# Designing an antibody against a bacterial acylphosphatase

The surface this antibody Fv covers on bacterial acylphosphatase is mostly helical, with adjoining loops, and mixes aromatic, aliphatic and charged side chains. All structures and binding effects here are computed predictions, not measurements.

Target sequence: MNESVRLTAWVRGRVQGVGFRWYTRANALRIGELAGFASNLEDGRVQVVAEGPKVGCEELLAWLRTGDTPGRVDGVTEIWDTPRGGYDSFEIR

Starting design: VH: EVQLVESGGGLVQPKGSLKLSCAASGFNFKYTAMNWVRQAPGKGLEWVARIETSFRNYVTYYADSVKDRFTISRDDSQSMLYLQMNNLKTEDTAMYYCVRWPFPYWGQGTSVTVSS VL: DIQMTQSPASLSASVGETVTITCRASGNIDNDLAWFQQKQGKSPQLLVYNGKSLEDGVPSRFSGSGSGTQYSLKINSLQPEDFGSYYCQHLGPTPLTFGGGTKLEIK

Here is the predicted structure of the unmutated complex.
């Protein structure tokens, strides 16, 4: 039985203007069954929201932390919550 | 620095077998889906196989042209990707590349020649 | 599965010319498309992702465009280092699919 969760991650580092959001979306699509978005924040961070099976969200988070991302990830802070819904796909905002 | 180093290529006769290896370094291999892609001499790129991470129970996918003859596998503790190739055909002659996905990085390739 | 049809298969051009290479997808891929350059004897290198975004370090004479099922790579004012092969790739969740490639040769 799939457990659906909401992951929100804030990624800091040199992560804007380097294709980070696009590769995040590509990974979410590879993992499958994830919906949400990646968005640039004004303070230079990227916000990632993903809803779907917990194993899939955990895989995405592991990639954000320790995968070979574009740019340079200096840290990731995350929270877990229940899904809110309302996402049709995984988008770049 | 990311490195993908393929090895194990060589000359082999039809119906023979060969096992390719790819040593990965400079990134966290266990969180990355991995592929083999090949290129016959003077031809374009052909995807061969993919293996997922432990999060997806190492699910594998194969091109129809190699299904049931090739087996992709990985050893996350050693950061190694493998391709076991059985019942080789002359059509399998190609440069074989180890490729990360979706953030692409390509190894330098290892050459396989299947010839009698 | 999405199929990628790339044209032309080969192209001869002179330094300073402008060329365009095209890829058509068998279904809408919503800019999930990358372009790669492969110089002779080398592995492919990423040029363009997301249909039109240049990878860091790629000269501005390269540009990607398109949407839906039709995509193009344009190279303005060709330089000697631009000769080689070019491939489009759909980055979908199922098998990686490549266009057939375009050999760009010096005239």
């Amino acid at each position: 039985m799939n457990e659906s969760v909401r992951l929100t991650a804030w990624v800091r580092g040199r992560v804007q203007g380097v294709g980070f959001r696009w590769y995040t979306r590509a990974n979410a699509l590879r993992i499958g069954e994830l919906a949400g978005f990646a968005s640039n924040l004004e303070d230079g961070r990227v916000q990632v929201v993903a809803e779907g099976p917990k194993v899939g969200c955990e895989e995405l988070l592991a990639w954000l932390r320790t995968g070979d991302t574009p740019g340079r990830v200096d840290g990731v802070t995350e929270i877990w919550d229940t899904p809110r819904g309302g996402y049709d796909s995984f988008e770049i905002r | 620095e990311v490195q993908l180093v393929e090895s194990g290529g060589g000359l082999v006769q039809p119906k023979g077998s060969l096992k390719l290896s790819c040593a990965a370094s400079g990134f966290n291999f266990k969180y990355t889906a991995m592929n083999w892609v090949r290129q016959a001499p003077g031809k374009g790129l052909e995807w061969v196989a993919r293996i997922e991470t432990s999060f997806r129970n190492y699910v594998t996918y194969y091109a129809d042209s190699v299904k049931d003859r090739f087996t992709i596998s990985r050893d996350d503790s050693q950061s190694m990707l493998y391709l076991q190739m059985n019942n080789l055909k002359t059509e399998d002659t190609a440069m074989y590349y180890c490729v990360r996905w979706p953030f692409p990085y390509w190894g330098q390739g290892t050459s396989v020649t299947v010839s009698s | 599965d999405i199929q990628m049809t790339q044209s032309p298969a080969s192209l001869s051009a002179s330094v300073g010319e402008t060329v365009t290479i095209t890829c058509r997808a068998s279904g809408n891929i919503d800019n999930d498309l990358a372009w790669f350059q492969q110089k002779q004897g080398k592995s492919p290198q990423l040029l363009v992702y997301n249909g039109k975004s240049l990878e860091d370090g790629v000269p501005s004479r390269f540009s990607g465009s398109g949407s839906g099922t039709q995509y193009s790579l344009k190279i303005n004012s060709l330089q000697p280092e631009d000769f080689g092969s070019y491939y489009c790739q759909h980055l979908g969740p199922t098998p990686l699919t490549f266009g057939g490639g375009t050999k760009l040769e010096i005239k």

Numbering runs sequentially along each chain. Binder residues are marked VH or VL; all others belong to the target. Each step modifies the running best, initially the starting design, and is compared with it.

## Step 1

Q: Does arginine in place of VH Pro102 push affinity up or down?

A: Down, by prediction. Neither the starting design nor this variant has a reliable pose, so contacts cannot explain the effect of this CDR-H3 substitution.

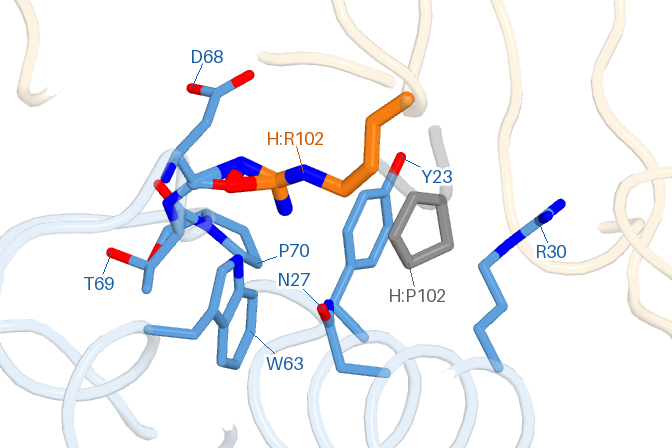
Arginine in place of VH Pro102, with target Tyr23, Asn27 and Arg30 (old side chain gray, new orange, target blue). Dashes in these pictures mark polar contacts in a single prediction; the discussion ignores those that don't recur across predictions.

## Step 2

Q: Does aspartate in place of VL Tyr49 compromise binding relative to the running best?

A: Yes, predicted binding weakens. A framework aromatic ring gives way to a short acid, but the pose remains uncertain.

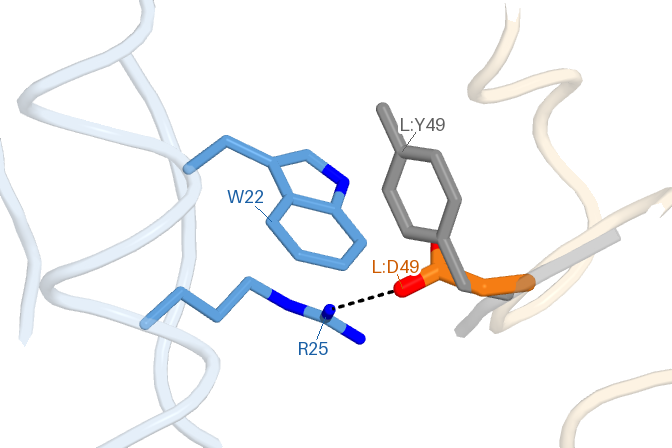
Aspartate in place of VL Tyr49, with target Trp22 and Arg25, the old binder overlaid on the new pose.

## Step 3

Q: What's the verdict on glutamate in place of VH Pro102?

A: Unfavourable, with weaker predicted binding. Again there is no dependable pose, but neither charge helps at this position.

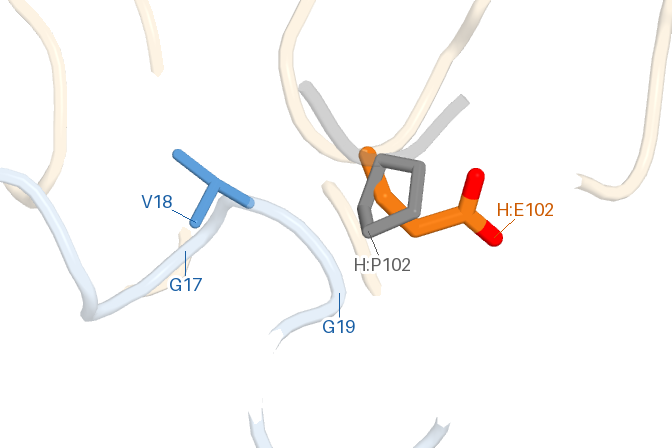
Glutamate in place of VH Pro102, with target Gly17, Val18 and Gly19, the old binder overlaid on the new pose.

## Step 4

Q: Which way does valine in place of VL Asn31 move affinity?

A: Down, as computed. CDR-L1 loses a polar amide, but the unsettled pose offers no explanation. The starting design remains the running best.

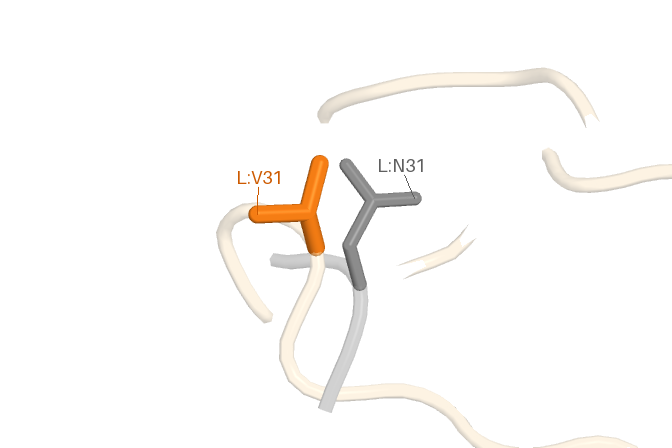
Valine in place of VL Asn31, with no target residue near enough to draw.

## Step 5

Q: Does valine in place of VH Pro102 compromise binding?

A: No, it's a large predicted improvement and is carried forward. A credible pose emerges, with the valine against target Ala26, Asn27 and Arg30. A compact, uncharged side chain plausibly suits this helix face, though proline also fits that description and valine's advantage is unexplained.

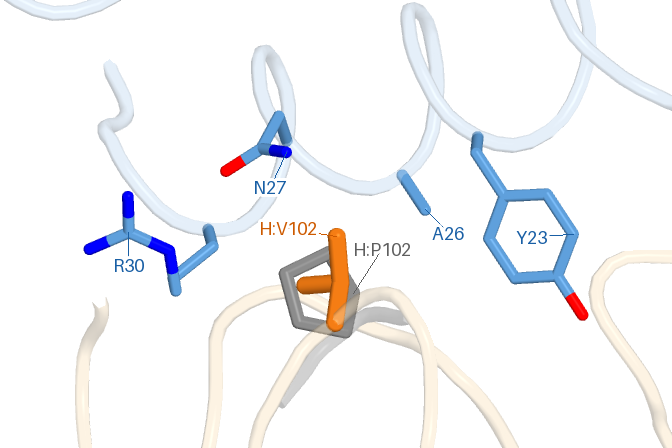
Valine in place of VH Pro102, with target Ala26, Asn27 and Arg30.

## Step 6

Q: What's the verdict on arginine in place of VL Leu91?

A: Unfavourable: predicted binding falls. The CDR-L3 leucine rests on target Trp22, whereas arginine only grazes Ala26. VH Val102 also loses Ala26, and VL Asp32 its salt bridge to Arg25. A long, charged side chain probably disturbs this nonpolar packing.

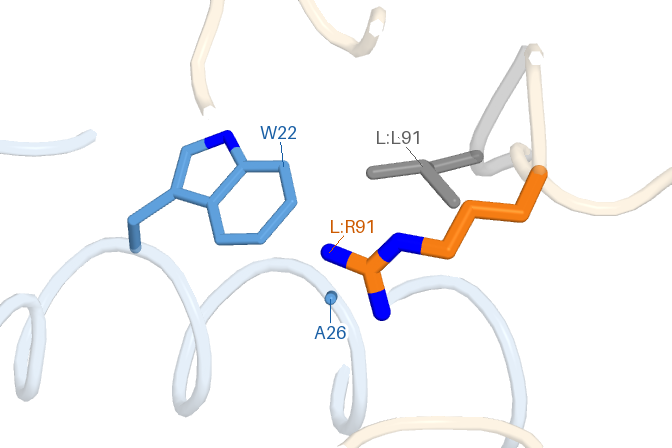
Arginine in place of VL Leu91, with target Trp22 and Ala26.

## Step 7

Q: Do aspartate in place of VH Thr53, glutamate in place of VL Asp30 and aspartate in place of VL Pro93 push affinity up or down?

A: Sharply down, by prediction, and the pose becomes unreliable. Beforehand, VH Thr53 hydrogen-bonds to target Glu59, VL Pro93 brushes Leu29, and VL Asp30 has no consistent partner. An acid facing Glu59 could be repelled, but no substitution can be singled out.

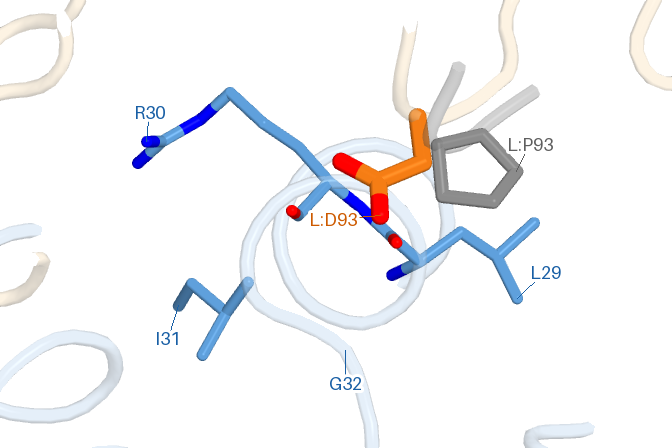
Aspartate in place of VL Pro93, with target Leu29, Arg30 and Ile31, the variant overlaid on the earlier pose.

## Step 8

Q: Do threonine in place of VH Asn28, isoleucine in place of VH Phe103 and leucine in place of VL Asp32 compromise binding?

A: No, predicted binding improves, and all three are kept. VL Leu32 trades the aspartate's salt bridge with target Arg25 for packing on Trp22, Ala26 and Leu29. VL Asp30 takes over that bridge, and VL Asn31 gains a backbone hydrogen bond with Trp22.

VH Ile103 retains Tyr23, Thr69 and Pro70 but loses Asp68, while VH Thr28, like the asparagine, skims Thr66. Covering nonpolar surface while preserving the charge pair may help, though the credit belongs to the set.

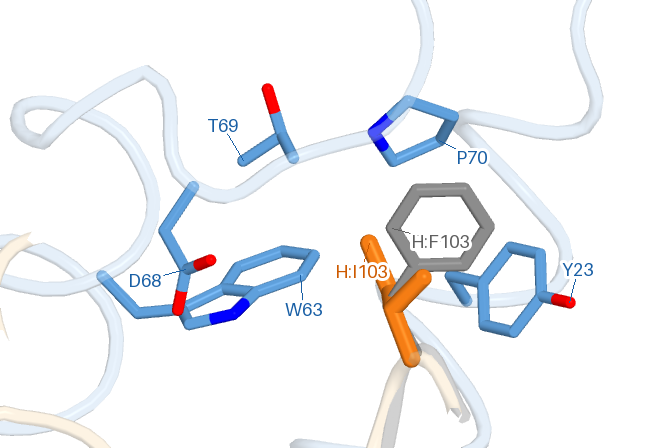
Isoleucine in place of VH Phe103, with target Tyr23, Thr69 and Pro70.

## Step 9

Q: What's the verdict on phenylalanine in place of VH Thr28 with glutamate in place of VL Tyr49?

A: Unfavourable, with weaker computed binding. The phenylalanine sits more fully on target Thr66. The glutamate keeps Trp22 and Tyr23, hydrogen-bonding to the latter, but loses tyrosine's packing and hydrogen bond at Gly19. VH Arg56 gains a salt bridge to Glu59 while VL Asp30 loses its own to Arg25. Either substitution could be responsible.

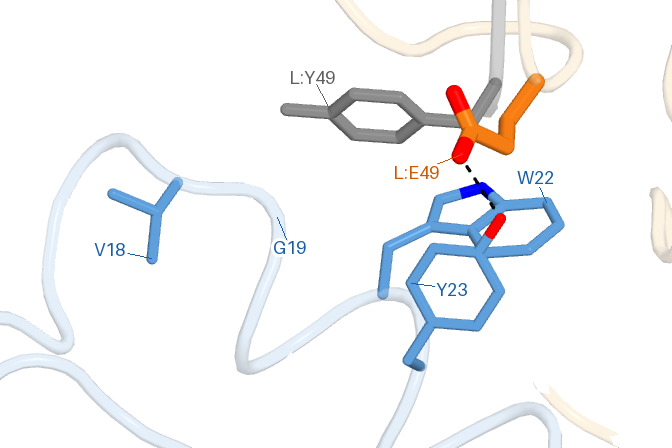
Glutamate in place of VL Tyr49, with target Gly19, Trp22 and Tyr23.

## Step 10

Q: Which way do proline in place of VH Val102 and leucine in place of VL Gly92 move affinity?

A: Up, by prediction, and both are carried forward. Proline covers target Ala26 and Asn27 just as valine does, and neither residue at VL position 92 touches the target consistently. VH Thr28 gains a backbone hydrogen bond with Asp68, while VH Arg100 loses its salt bridge there. These contacts leave the gain unexplained.

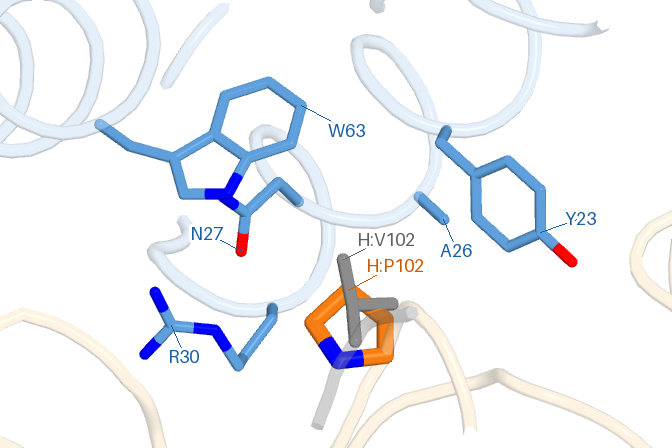
Proline in place of VH Val102, with target Ala26 and Asn27.

## Step 11

Q: Does aspartate in place of VL Asn50 compromise binding?

A: No, predicted binding roughly matches the running best, which stays unchanged. This CDR-L2 position still lies against target Trp22 but loses its hydrogen bond. New packing of VH Ile103 on Pro70 and VL Pro93 on Leu29 may compensate.

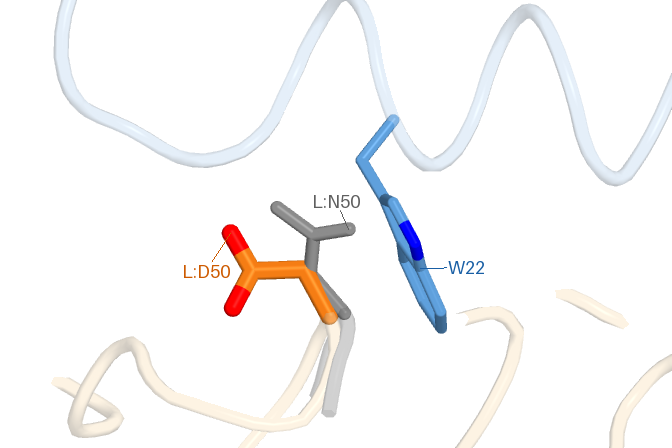
Aspartate in place of VL Asn50, with target Trp22.

## Step 12

Q: What's the verdict on glutamine in place of VH Phe55 with glutamate in place of VL Tyr49?

A: Strongly unfavourable, as modelled. The CDR-H2 phenylalanine lies across target Glu58, Glu59 and Ala62; glutamine hardly reaches Glu59. The glutamate again loses Gly19. Salt bridges form from VH Arg56 to Glu59 and VH Arg100 to Asp68, but apparently cannot offset the loss of both rings.

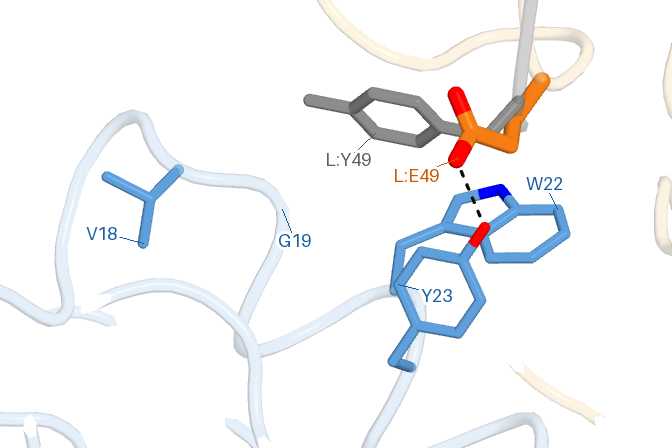
Glutamate in place of VL Tyr49, with target Val18, Gly19, Trp22 and Tyr23.

## Step 13

Q: Do tyrosine in place of VH Phe27 and tryptophan in place of VH Tyr31 push affinity up or down?

A: Down, the prediction says. Both CDR-H1 positions keep their partners: the first skims target Asp68, and the second covers Ala62 and Thr66. The added bulk reaches nothing new, but the contacts do not explain the decline.

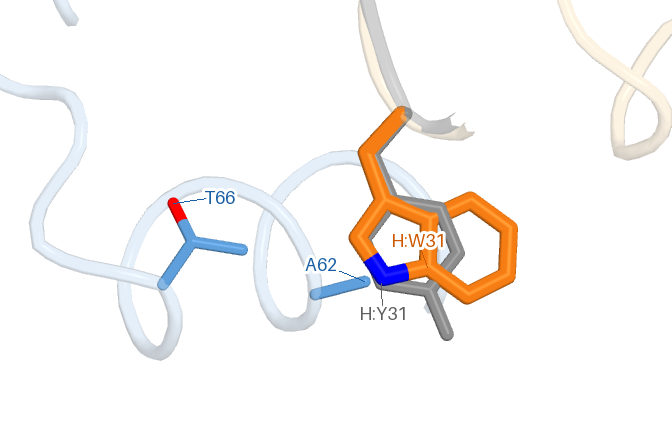
Tryptophan in place of VH Tyr31, with target Ala62 and Thr66.

## Step 14

Q: Do glutamate in place of VH Pro102, proline in place of VH Ile103 and methionine in place of VL Tyr49 compromise binding?

A: Yes, severely, by prediction. The glutamate keeps target Ala26 and Asn27 and adds Tyr23. Proline holds Tyr23 but gives up isoleucine's contacts with Trp63 and Thr69, and methionine loses Gly19. Reduced packing and a partly buried charge could both contribute.

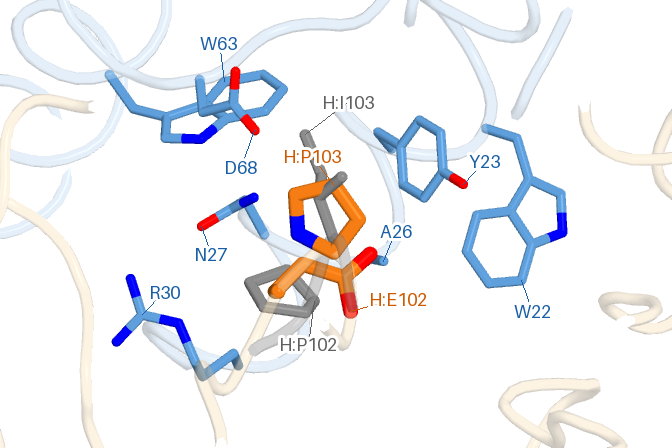
Glutamate and proline in place of VH Pro102 and Ile103, with target Tyr23, Ala26, Asn27 and Trp63.

## Step 15

Q: What's the verdict on valine in place of VH Ala33?

A: Unfavourable: computed binding weakens. Both residues touch target Arg30, but with valine, VH Tyr31 loses Ala62 and VH Thr53 its hydrogen bond to Glu59, while VH Arg56 gains Ile31. The extra bulk probably shifts the neighbouring loops.

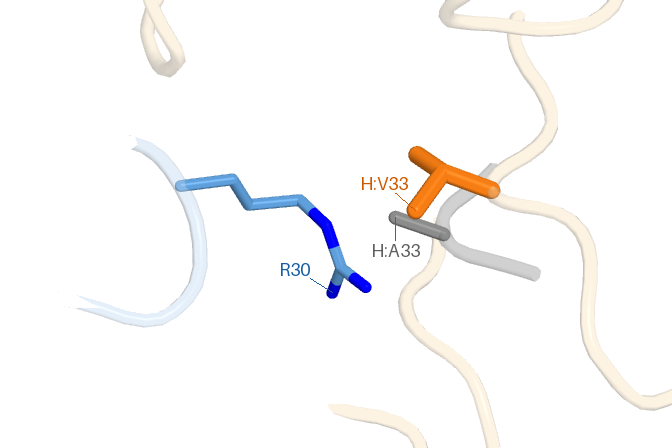
Valine in place of VH Ala33, with target Arg30.

## Step 16

Q: Which way does alanine in place of VH Ile103 move affinity?

A: Far down, by prediction. Alanine keeps target Tyr23 but loses Trp63 and Thr69. Made alone, this substitution suggests that the position needs enough hydrophobic bulk to span these residues.

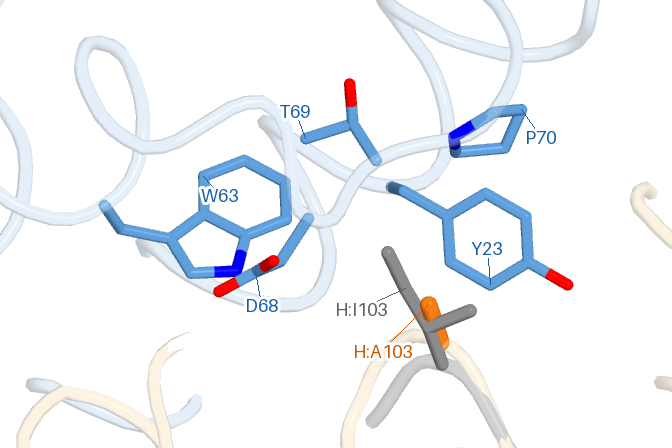
Alanine in place of VH Ile103, with target Tyr23, Trp63 and Thr69.

## What this target wants

The best design overall comes from step 10 and is predicted to bind far better than the start. It carries VH Thr28, VH Ile103, VL Leu32 and VL Leu92, with the original proline restored at VH position 102.

Final design: VH: EVQLVESGGGLVQPKGSLKLSCAASGFTFKYTAMNWVRQAPGKGLEWVARIETSFRNYVTYYADSVKDRFTISRDDSQSMLYLQMNNLKTEDTAMYYCVRWPIPYWGQGTSVTVSS VL: DIQMTQSPASLSASVGETVTITCRASGNIDNLLAWFQQKQGKSPQLLVYNGKSLEDGVPSRFSGSGSGTQYSLKINSLQPEDFGSYYCQHLLPTPLTFGGGTKLEIK

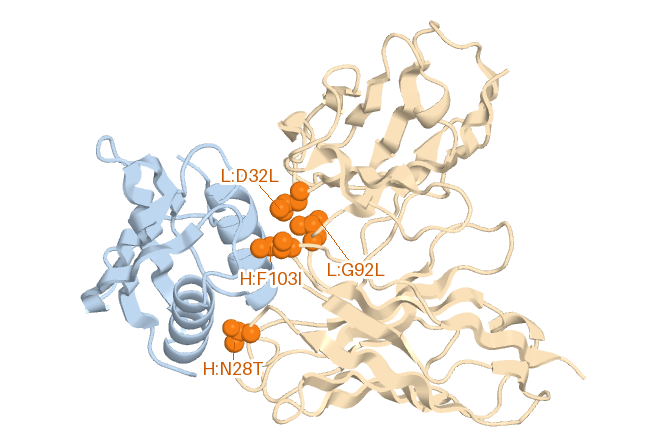
The final complex, with the target pale blue, the binder pale orange and side chains differing from the start as orange spheres.

The predictions favor a nonpolar centre: VH Ile103 against target Tyr23, Trp63 and Thr69, compact proline or valine at VH position 102 against Ala26 and Asn27, and VL Leu32, Tyr49 and Leu91 around Trp22. Aromatic VH Tyr31 and Phe55 cover the helix bearing Ala62, while small VH Ala33 suits Arg30.

Polar partners complete the modelled interface: VH Glu52 with Arg30, VL Asp30 with Arg25, VH Thr53 with Glu59 and VH Thr28 with Asp68.

The predictions argue against charge at VH position 102 or VL position 91, shrinking VH Ile103, enlarging VH Ala33, or replacing VL Tyr49, although that last evidence comes from combined substitutions and an uncertain pose.